# Designing a minibinder against GH26238p2

The target is GH26238p2 from Spirurina, named by orthology to a D. melanogaster protein. The site poses a problem of mixed chemistry: its strands carry hydrophobic side chains among asparagines and exposed backbone groups. How can a binder cover the greasy parts while giving the polar ones partners to replace water?

Target sequence, possibly a single domain: MSTKEVLVNGDKVMFHHEFSYGTSAVRGTKRLTSSTVAYWEIHVTNSYLFGTSIMFGVGNAHAQCSWTHRFDNMLGCDKNSYGLSYFGDIFHNGININFCEPFTTASVVALLFNGPDATLSYFVDGIPLGVAFSNIDLSTTLYPMISRAGEFCSMATDKVGHRRTCD

Starting binder, 87 residues: GVKFNWGGNKQPEVLEETDEFIFVRARQEVNKIDDESQREDAKKLMKTKVEAQLEGQGVDFEDIDVDLERDGKYVIFYIRIKLKKKQ

Structure prediction before any mutation:
């Protein structure tokens, strides 16, 4: 999916190809259901996370992917998505709590979705941060998502939609 | 005693700890809670966080009850952990 604010080229995503006044998200194609166990990694180009918001998570087909004139945490803004910001807060249904320390220098953010357990867990540069969300609503299919507000950065997701079972 | 690790400088307060229960109070700045659905989801998020930290410390628990109240721009979480009896 490509827009003025998001350039997608293969498995690489560049947010805000031009300077942008808003928030954008990309939804991956891998279906995440109650029977899915999936692990995927988002590799941060230039090893810097900065700007108003950068989030990593999952969302259903109704999750919002574009806000014009709004710079904020998009994943988890309603019941359609779940997200972790690089400032360390997790979001769902417009509610946030602190989950971990900020990780502005991360090179790799990884997610583990466990459909049978209805959980989502995070790793930063190989360090497990633990389960962020449990009792995930799987009445609709979820998809991997990333979002960004503010100044552009590029992120490459090696093997977006590629899955590995957890040990 | 049981320790909880919140990000940043603000740590939760263990108000009481016995062989039967642990009572914790945690204050954090959160988005405004506008309705009951959001209130319930805030409790669920906090419950998940507490469960993960107890499991990481090898603490056997039977139940976790989370309640909250507003204090201006802060939410105060009250967390009651019922511990499993030792055999």
């Amino acid at each position: 999916m490509s827009t003025k604010e998001v350039l997608v080229n293969g498995d690489k995503v560049m947010f805000h190809h031009e300077f942008s006044y808003g928030t954008s998200a990309v939804r991956g194609t891998k279906r995440l259901t109650s029977s899915t166990v999936a692990y995927w990694e988002i590799h941060v180009t230039n090893s810097y996370l900065f700007g108003t918001s950068i989030m990593f998570g999952v969302g259903n087909a109704h999750a919002q992917c574009s806000w014009t004139h709004r710079f904020d945490n998009m994943l988890g803004c309603d019941k359609n998505s779940y997200g972790l910001s690089y400032f360390g807060d997790i979001f769902h249904n417009g509610i946030n709590i602190n989950f971990c320390e900020p990780f502005t220098t991360a090179s790799v953010v990884a997610l583990l979705f466990n459909g049978p357990d209805a959980t989502l867990s995070y790793f930063v540069d190989g360090i497990p941060l633990g389960v962020a969300f449990s009792n995930i609503d799987l009445s609709t299919t979820l998809y991997p998502m990333i979002s960004r507000a503010g100044e552009f950065c590029s992120m490459a997701t090696d093997k977006v939609g590629h899955r590995r079972t957890c040990d | 005693g049981v320790k909880f690790n919140w990000g940043g400088n603000k740590q939760p307060e263990v108000l009481e700890e016995t062989d039967e229960f642990i009572f914790v109070r945690a204050r954090q700045e959160v988005n405004k809670i506008d309705d009951e659905s959001q209130r319930e989801d805030a409790k669920k998020l906090m419950k998940t966080k507490v469960e993960a930290q107890l499991e990481g410390q090898g603490v056997d628990f039977e139940d976790i009850d989370v309640d909250l109240e507003r204090d201006g721009k802060y939410v105060i979480f009250y967390i009651r952990i019922k511990l499993k009896k030792k055999q």

All structures and binding changes described here are computational predictions, not experimental observations. Swaps always refer to the binder. Each variant is built on, and compared with, the current lead, which at first is the starting design.

1. What does Q28N/V75L do? Predicted binding is weaker. Binder Q28 only grazes target I97 and N98, whereas N28 rests against I97 and hydrogen-bonds to the target's N96 backbone. Position 75 makes no lasting contact either way. Binder S37 loses its hydrogen bond to target K79, but the contacts do not clearly explain the decline.

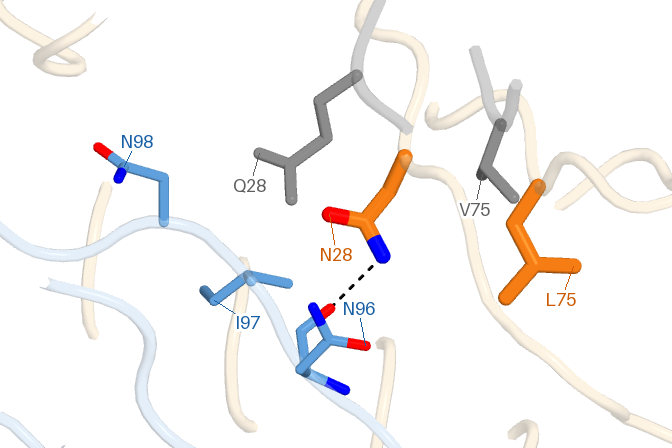
Q28N/V75L beside target N96, I97 and N98, with old side chains gray, new ones orange and target residues blue. The close-ups each come from a single predicted structure, whose polar contacts are dashed; some don't hold up in repeat predictions, and the text doesn't count them.

2. How does Q38K/A42K/K49I fare? The predicted effect is strongly negative, and the binder cannot be placed reliably. In the current lead, Q38 and A42 on the first helix lie against target I95, and K49 against target I97. A long, charged lysine may fit poorly where alanine meets a hydrophobic surface, though no swap is isolated.

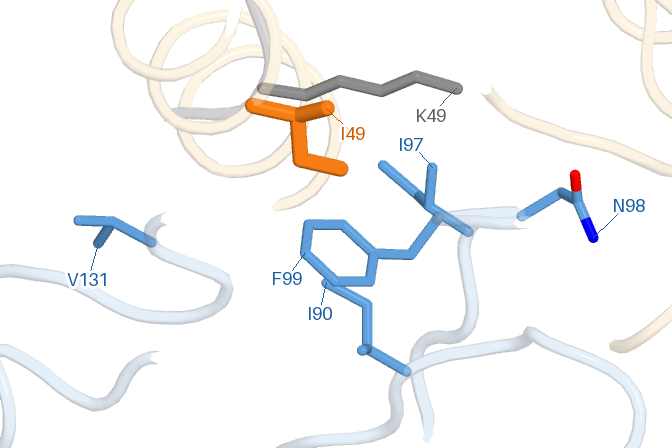
K49I with target I90, I97, N98, F99 and V131.

3. What follows from N31Q/L45K? Predicted binding is much weaker, with no dependable bound arrangement. Binder N31 normally hydrogen-bonds to target G94 and N96, while L45 covers target I95, I97 and F133. Burying a charge in that hydrophobic patch is a plausible cause.

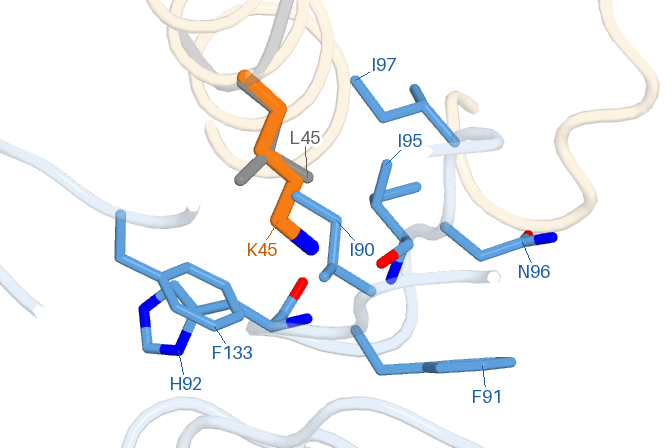
L45K, overlaid on the earlier design's pose, with target I95, I97 and F133.

4. And if the pair is A42E/L45K? The predicted effect is again strongly negative, and the binder's placement is uncertain. Both swaps put charges where nonpolar side chains touch target I95. Sharing L45K with the previous variant casts suspicion on that swap without clearing A42E.

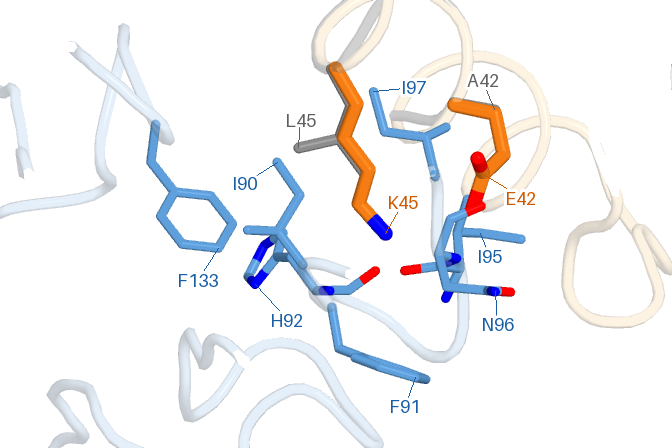
A42E/L45K, overlaid on the earlier design's pose, with target H92, I95, I97 and F133.

5. What comes of A52T/F77Y? Predicted binding is stronger, and this variant becomes the current lead. Binder A52 hardly reaches target V131, but T52 hydrogen-bonds to its backbone and sits against target G130. Binder Y77 touches target I97 less than F77 does. Threonine's hydroxyl is therefore the likelier contributor, although hydrogen bonding to the target's N96 backbone also passes from binder N31 to Q28.

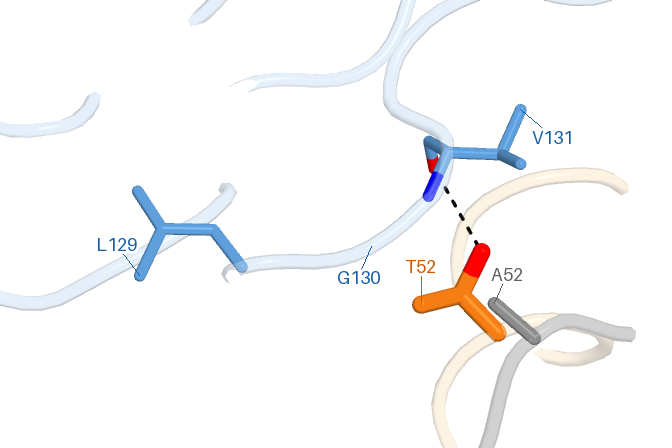
A52T with target L129, G130 and V131.

6. How does W6E/Q38Y/L45R compare? Modelled binding is far weaker, and no credible complex emerges. Binder W6 only brushes target N98, whereas Q38 and L45 both cover target I95. Arginine at 45 probably suits the hydrophobic patch no better than lysine.

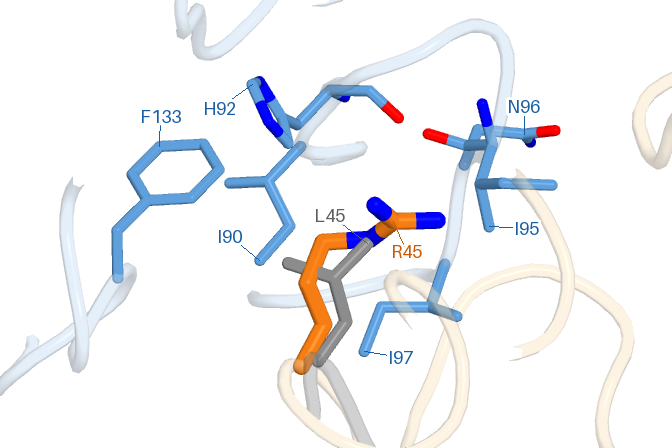
L45R, overlaid on the earlier design's pose, with target I95, I97 and F133.

7. What happens with Q28R/D41M/L45N? The predicted effect is large and negative, leaving the new contacts unknown. The swaps replace the binder side chains that hydrogen-bond to target N96 and N93, and put a polar amide in place of leucine. Any of these changes could matter.

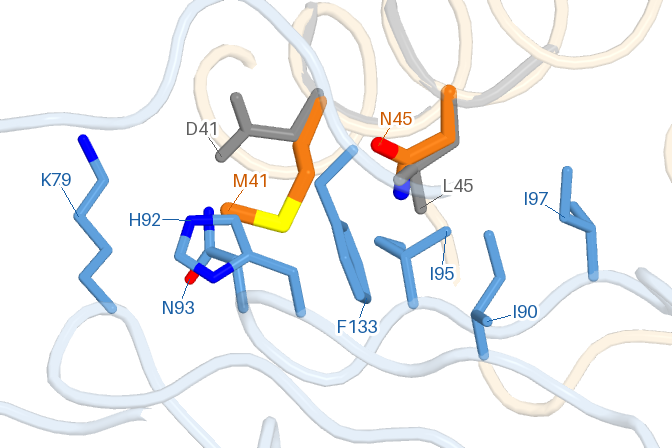
D41M/L45N, overlaid on the earlier design's pose, with target H92, N93, I95 and F133.

8. What is the effect of V30H/K44Q? It is predicted to be positive, so both swaps join the current lead. Binder H30, like the valine before it, only skims the target. Binder K44 has no steady partner, but Q44 lies against target N135, suggesting that a neutral amide suits this polar edge. The two contributions cannot be separated.

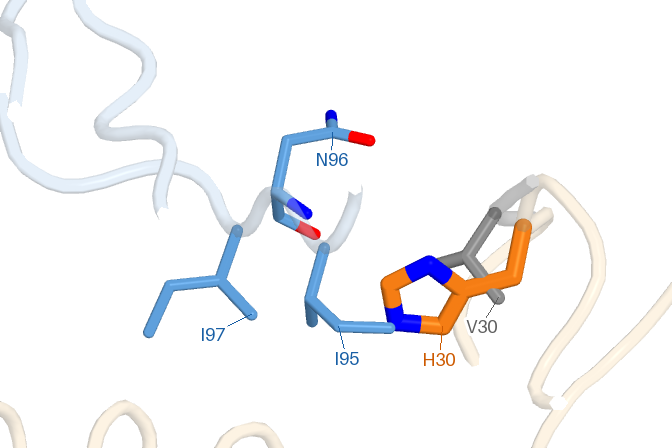
V30H with target I95, N96 and I97.

9. Where does G7D/K32P/S37A leave the design? Predicted binding is much weaker. Binder D7 gains contact with target N98, and P32 with target G94 and I95. However, alanine lacks the hydroxyl that links binder S37 to target N93, and binder Q38 and D41 lose some packing. Those losses may outweigh the gains, and D7 may also be repelled by nearby target E101.

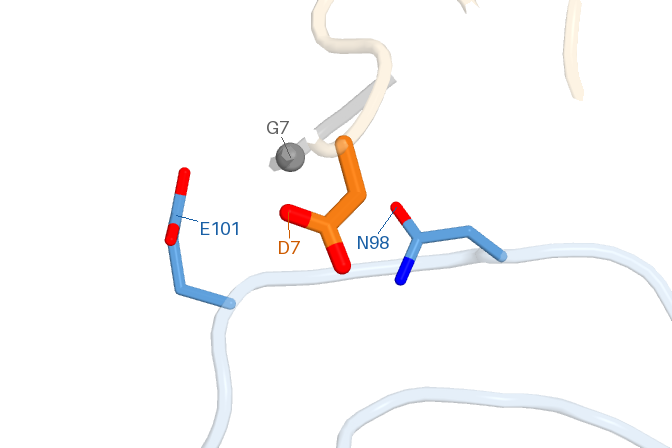
G7D with target N98 and E101.

10. What about K32L/T48I? The predicted effect is sharply negative, with no trustworthy placement. Binder K32 scarcely meets the target, but T48 nestles against target V131, A132, F133 and S134, hydrogen-bonding to the last. Isoleucine removes the hydroxyl and adds bulk, which probably spoils that fit.

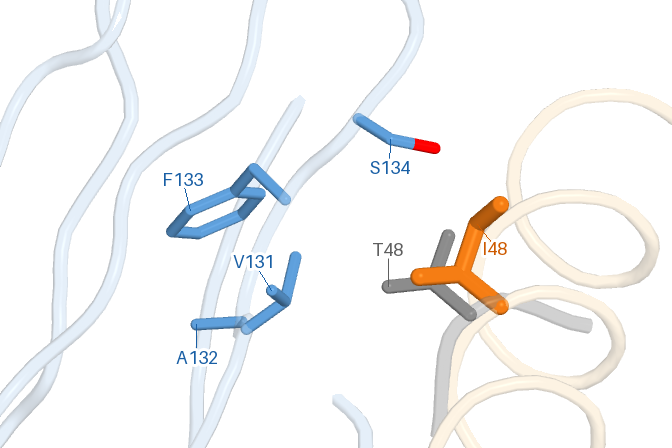
T48I with target V131, A132, F133 and S134.

11. How does the design respond to W6F/D34I/K49V? Predicted binding is stronger, and all three swaps enter the current lead. Binder I34 reaches target I95, where aspartate has no steady contact. Binder V49 stays on target I97 while giving up lysine's hydrogen bond to the target's N98 backbone, and F6 remains peripheral. Added hydrophobic cover may explain the gain, along with renewed hydrogen bonding between binder N31 and target N96.

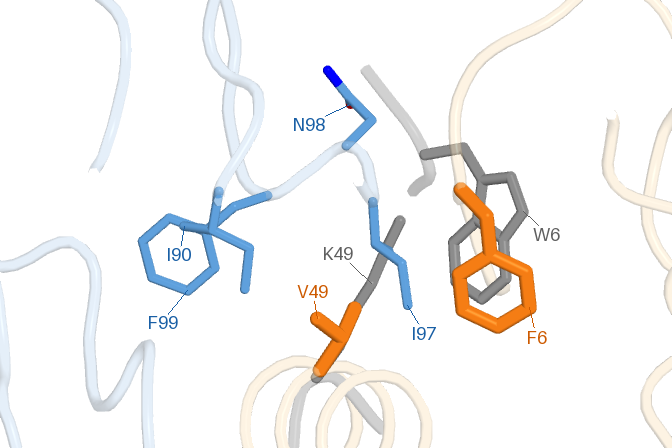
W6F/K49V with target I90, I97, N98 and F99.

12. What does H30R/D41I/L45V bring? Expected binding is far weaker, and the complex is unresolved. In the current lead, H30 bonds to the target's N96 backbone, and D41 forms a salt bridge with target K79 and a hydrogen bond with N93. Isoleucine can do neither of aspartate's jobs, and valine may be too short to span target H92, I95 and F133 as leucine does.

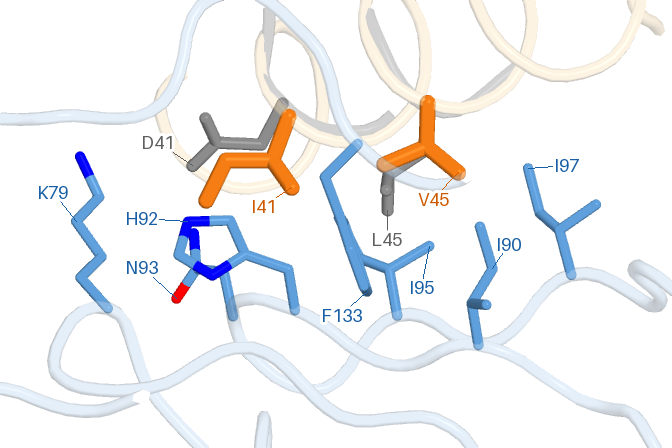
D41I/L45V, overlaid on the earlier design's pose, with target K79, H92, N93, I95 and F133.

13. How does A42E/L45I turn out? A strongly negative effect is predicted, without a reliable bound structure. Isoleucine preserves leucine's hydrophobicity but branches closer to the backbone, so shape may matter at binder position 45. Equally, glutamate beside target I95 could account for the loss alone.

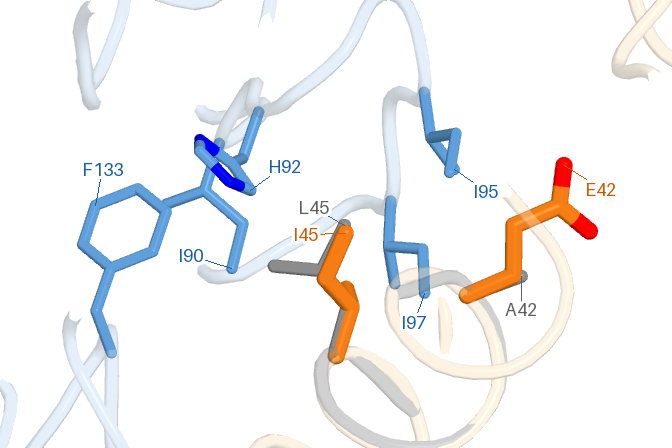
A42E/L45I, overlaid on the earlier design's pose, with target H92, I95, I97 and F133.

14. What results from F6T/H30Y/M46V? Binding is predicted to be weaker. Binder T6 stays marginal, and V46 keeps methionine's contact with target I97. Binder Y30 retains the bond to the target's N96 backbone and adds packing against I95 and N96, yet binder N31 loses its hold on N96. The larger ring may displace its neighbor.

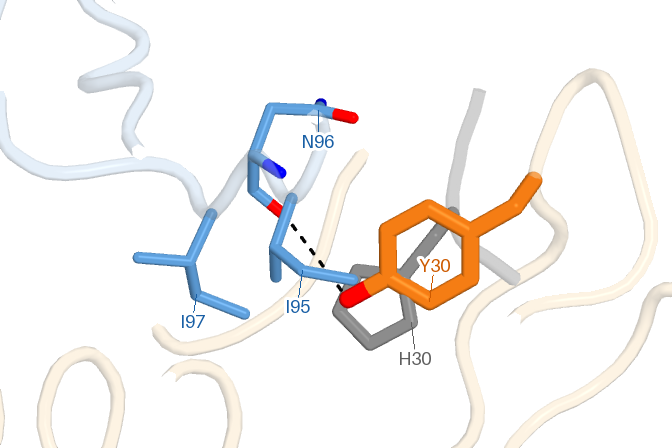
H30Y with target I95, N96 and I97.

15. What changes with H30V/D41T/T52S? The predicted effect is negative. Binder V30 and N31 both lose touch with target N96. Binder T41 still hydrogen-bonds to target N93 but has no charge to pair with target K79. Binder S52 keeps the bond to target V131 but, lacking threonine's methyl, leaves target G130. Each loss may contribute, despite new hydrogen bonds elsewhere.

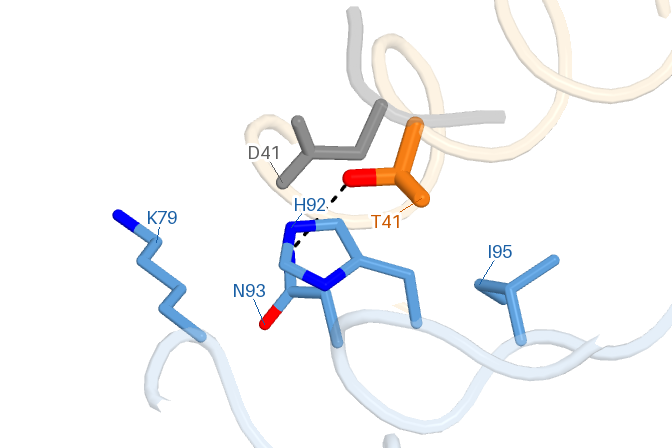
D41T with target K79, H92, N93 and I95.

16. How does H30N/T48L perform? Computed binding is much weaker, and the binder finds no convincing position. Asparagine could in principle hydrogen-bond as histidine does, but leucine cannot replace threonine's bond to target S134. The resemblance to the T48I variant points toward position 48, though neither swap is tested alone.

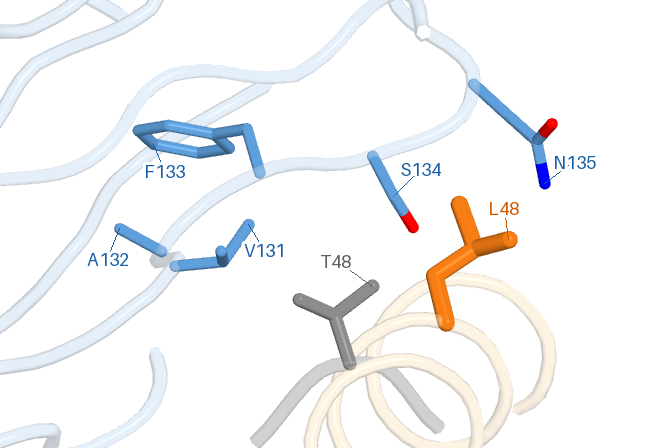
T48L with target V131, A132, F133, S134 and N135.

17. What does K32T/Q38Y yield? Predicted binding is weaker. Binder T32 removes a positive charge near target R70, which ought to ease repulsion. However, binder Y38, while still on target I95, loses glutamine's hydrogen bond to the target's N93 backbone. Binder D41 also loses packing and N31 a hydrogen bond, perhaps because the ring crowds this region.

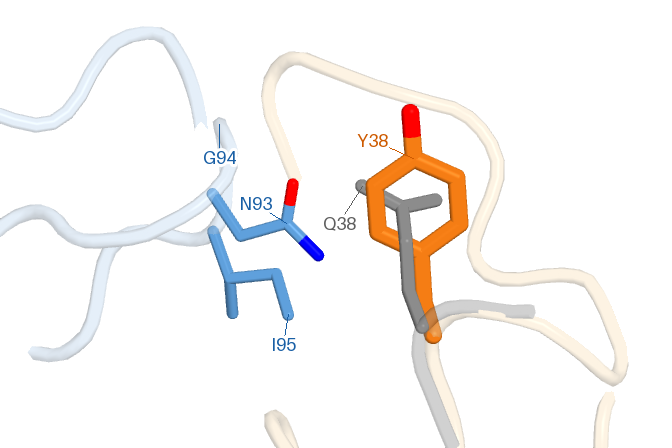
Q38Y with target N93, G94 and I95.

The best design overall is variant 11, which carries W6F/V30H/D34I/K44Q/K49V/A52T/F77Y. Its modelled interface is confident, and its predicted binding is much stronger than that of the starting design.

Final binder: GVKFNFGGNKQPEVLEETDEFIFVRARQEHNKIIDESQREDAKQLMKTVVETQLEGQGVDFEDIDVDLERDGKYVIYYIRIKLKKKQ

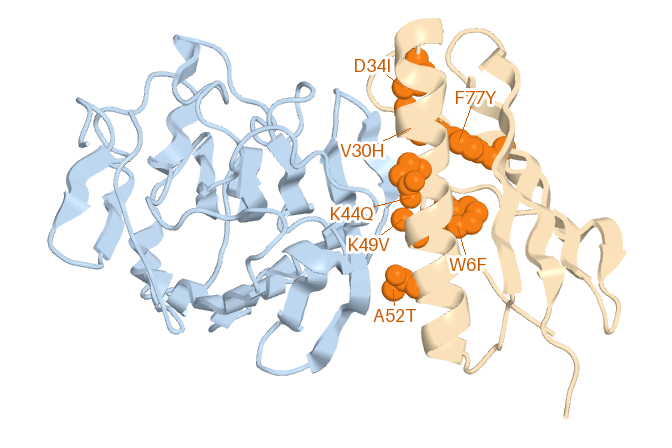
The final complex, with the target pale blue, the binder pale orange and side chains that differ from the start as orange spheres.

What does this target want from a binder? The predictions favor a helix with a nonpolar center: binder L45 against target H92, I95 and F133, a small A42 and the loop residue I34 on target I95, and M46 and V49 on target I97.

Around that center, they favor well-matched polar groups. Binder H30 and N31 hydrogen-bond to target N96, Q38 to the target's N93 backbone, and Q44 to target N135, while acidic D41 pairs with target K79. Threonines at binder positions 48 and 52 combine compact packing with bonds to target S134 and the V131 backbone.

The predictions disfavor charge at binder position 42, any tested replacement of L45, larger hydrophobic side chains at 48, and extra packing that costs existing hydrogen bonds. Because every variant combines swaps, these preferences for individual positions remain inferences.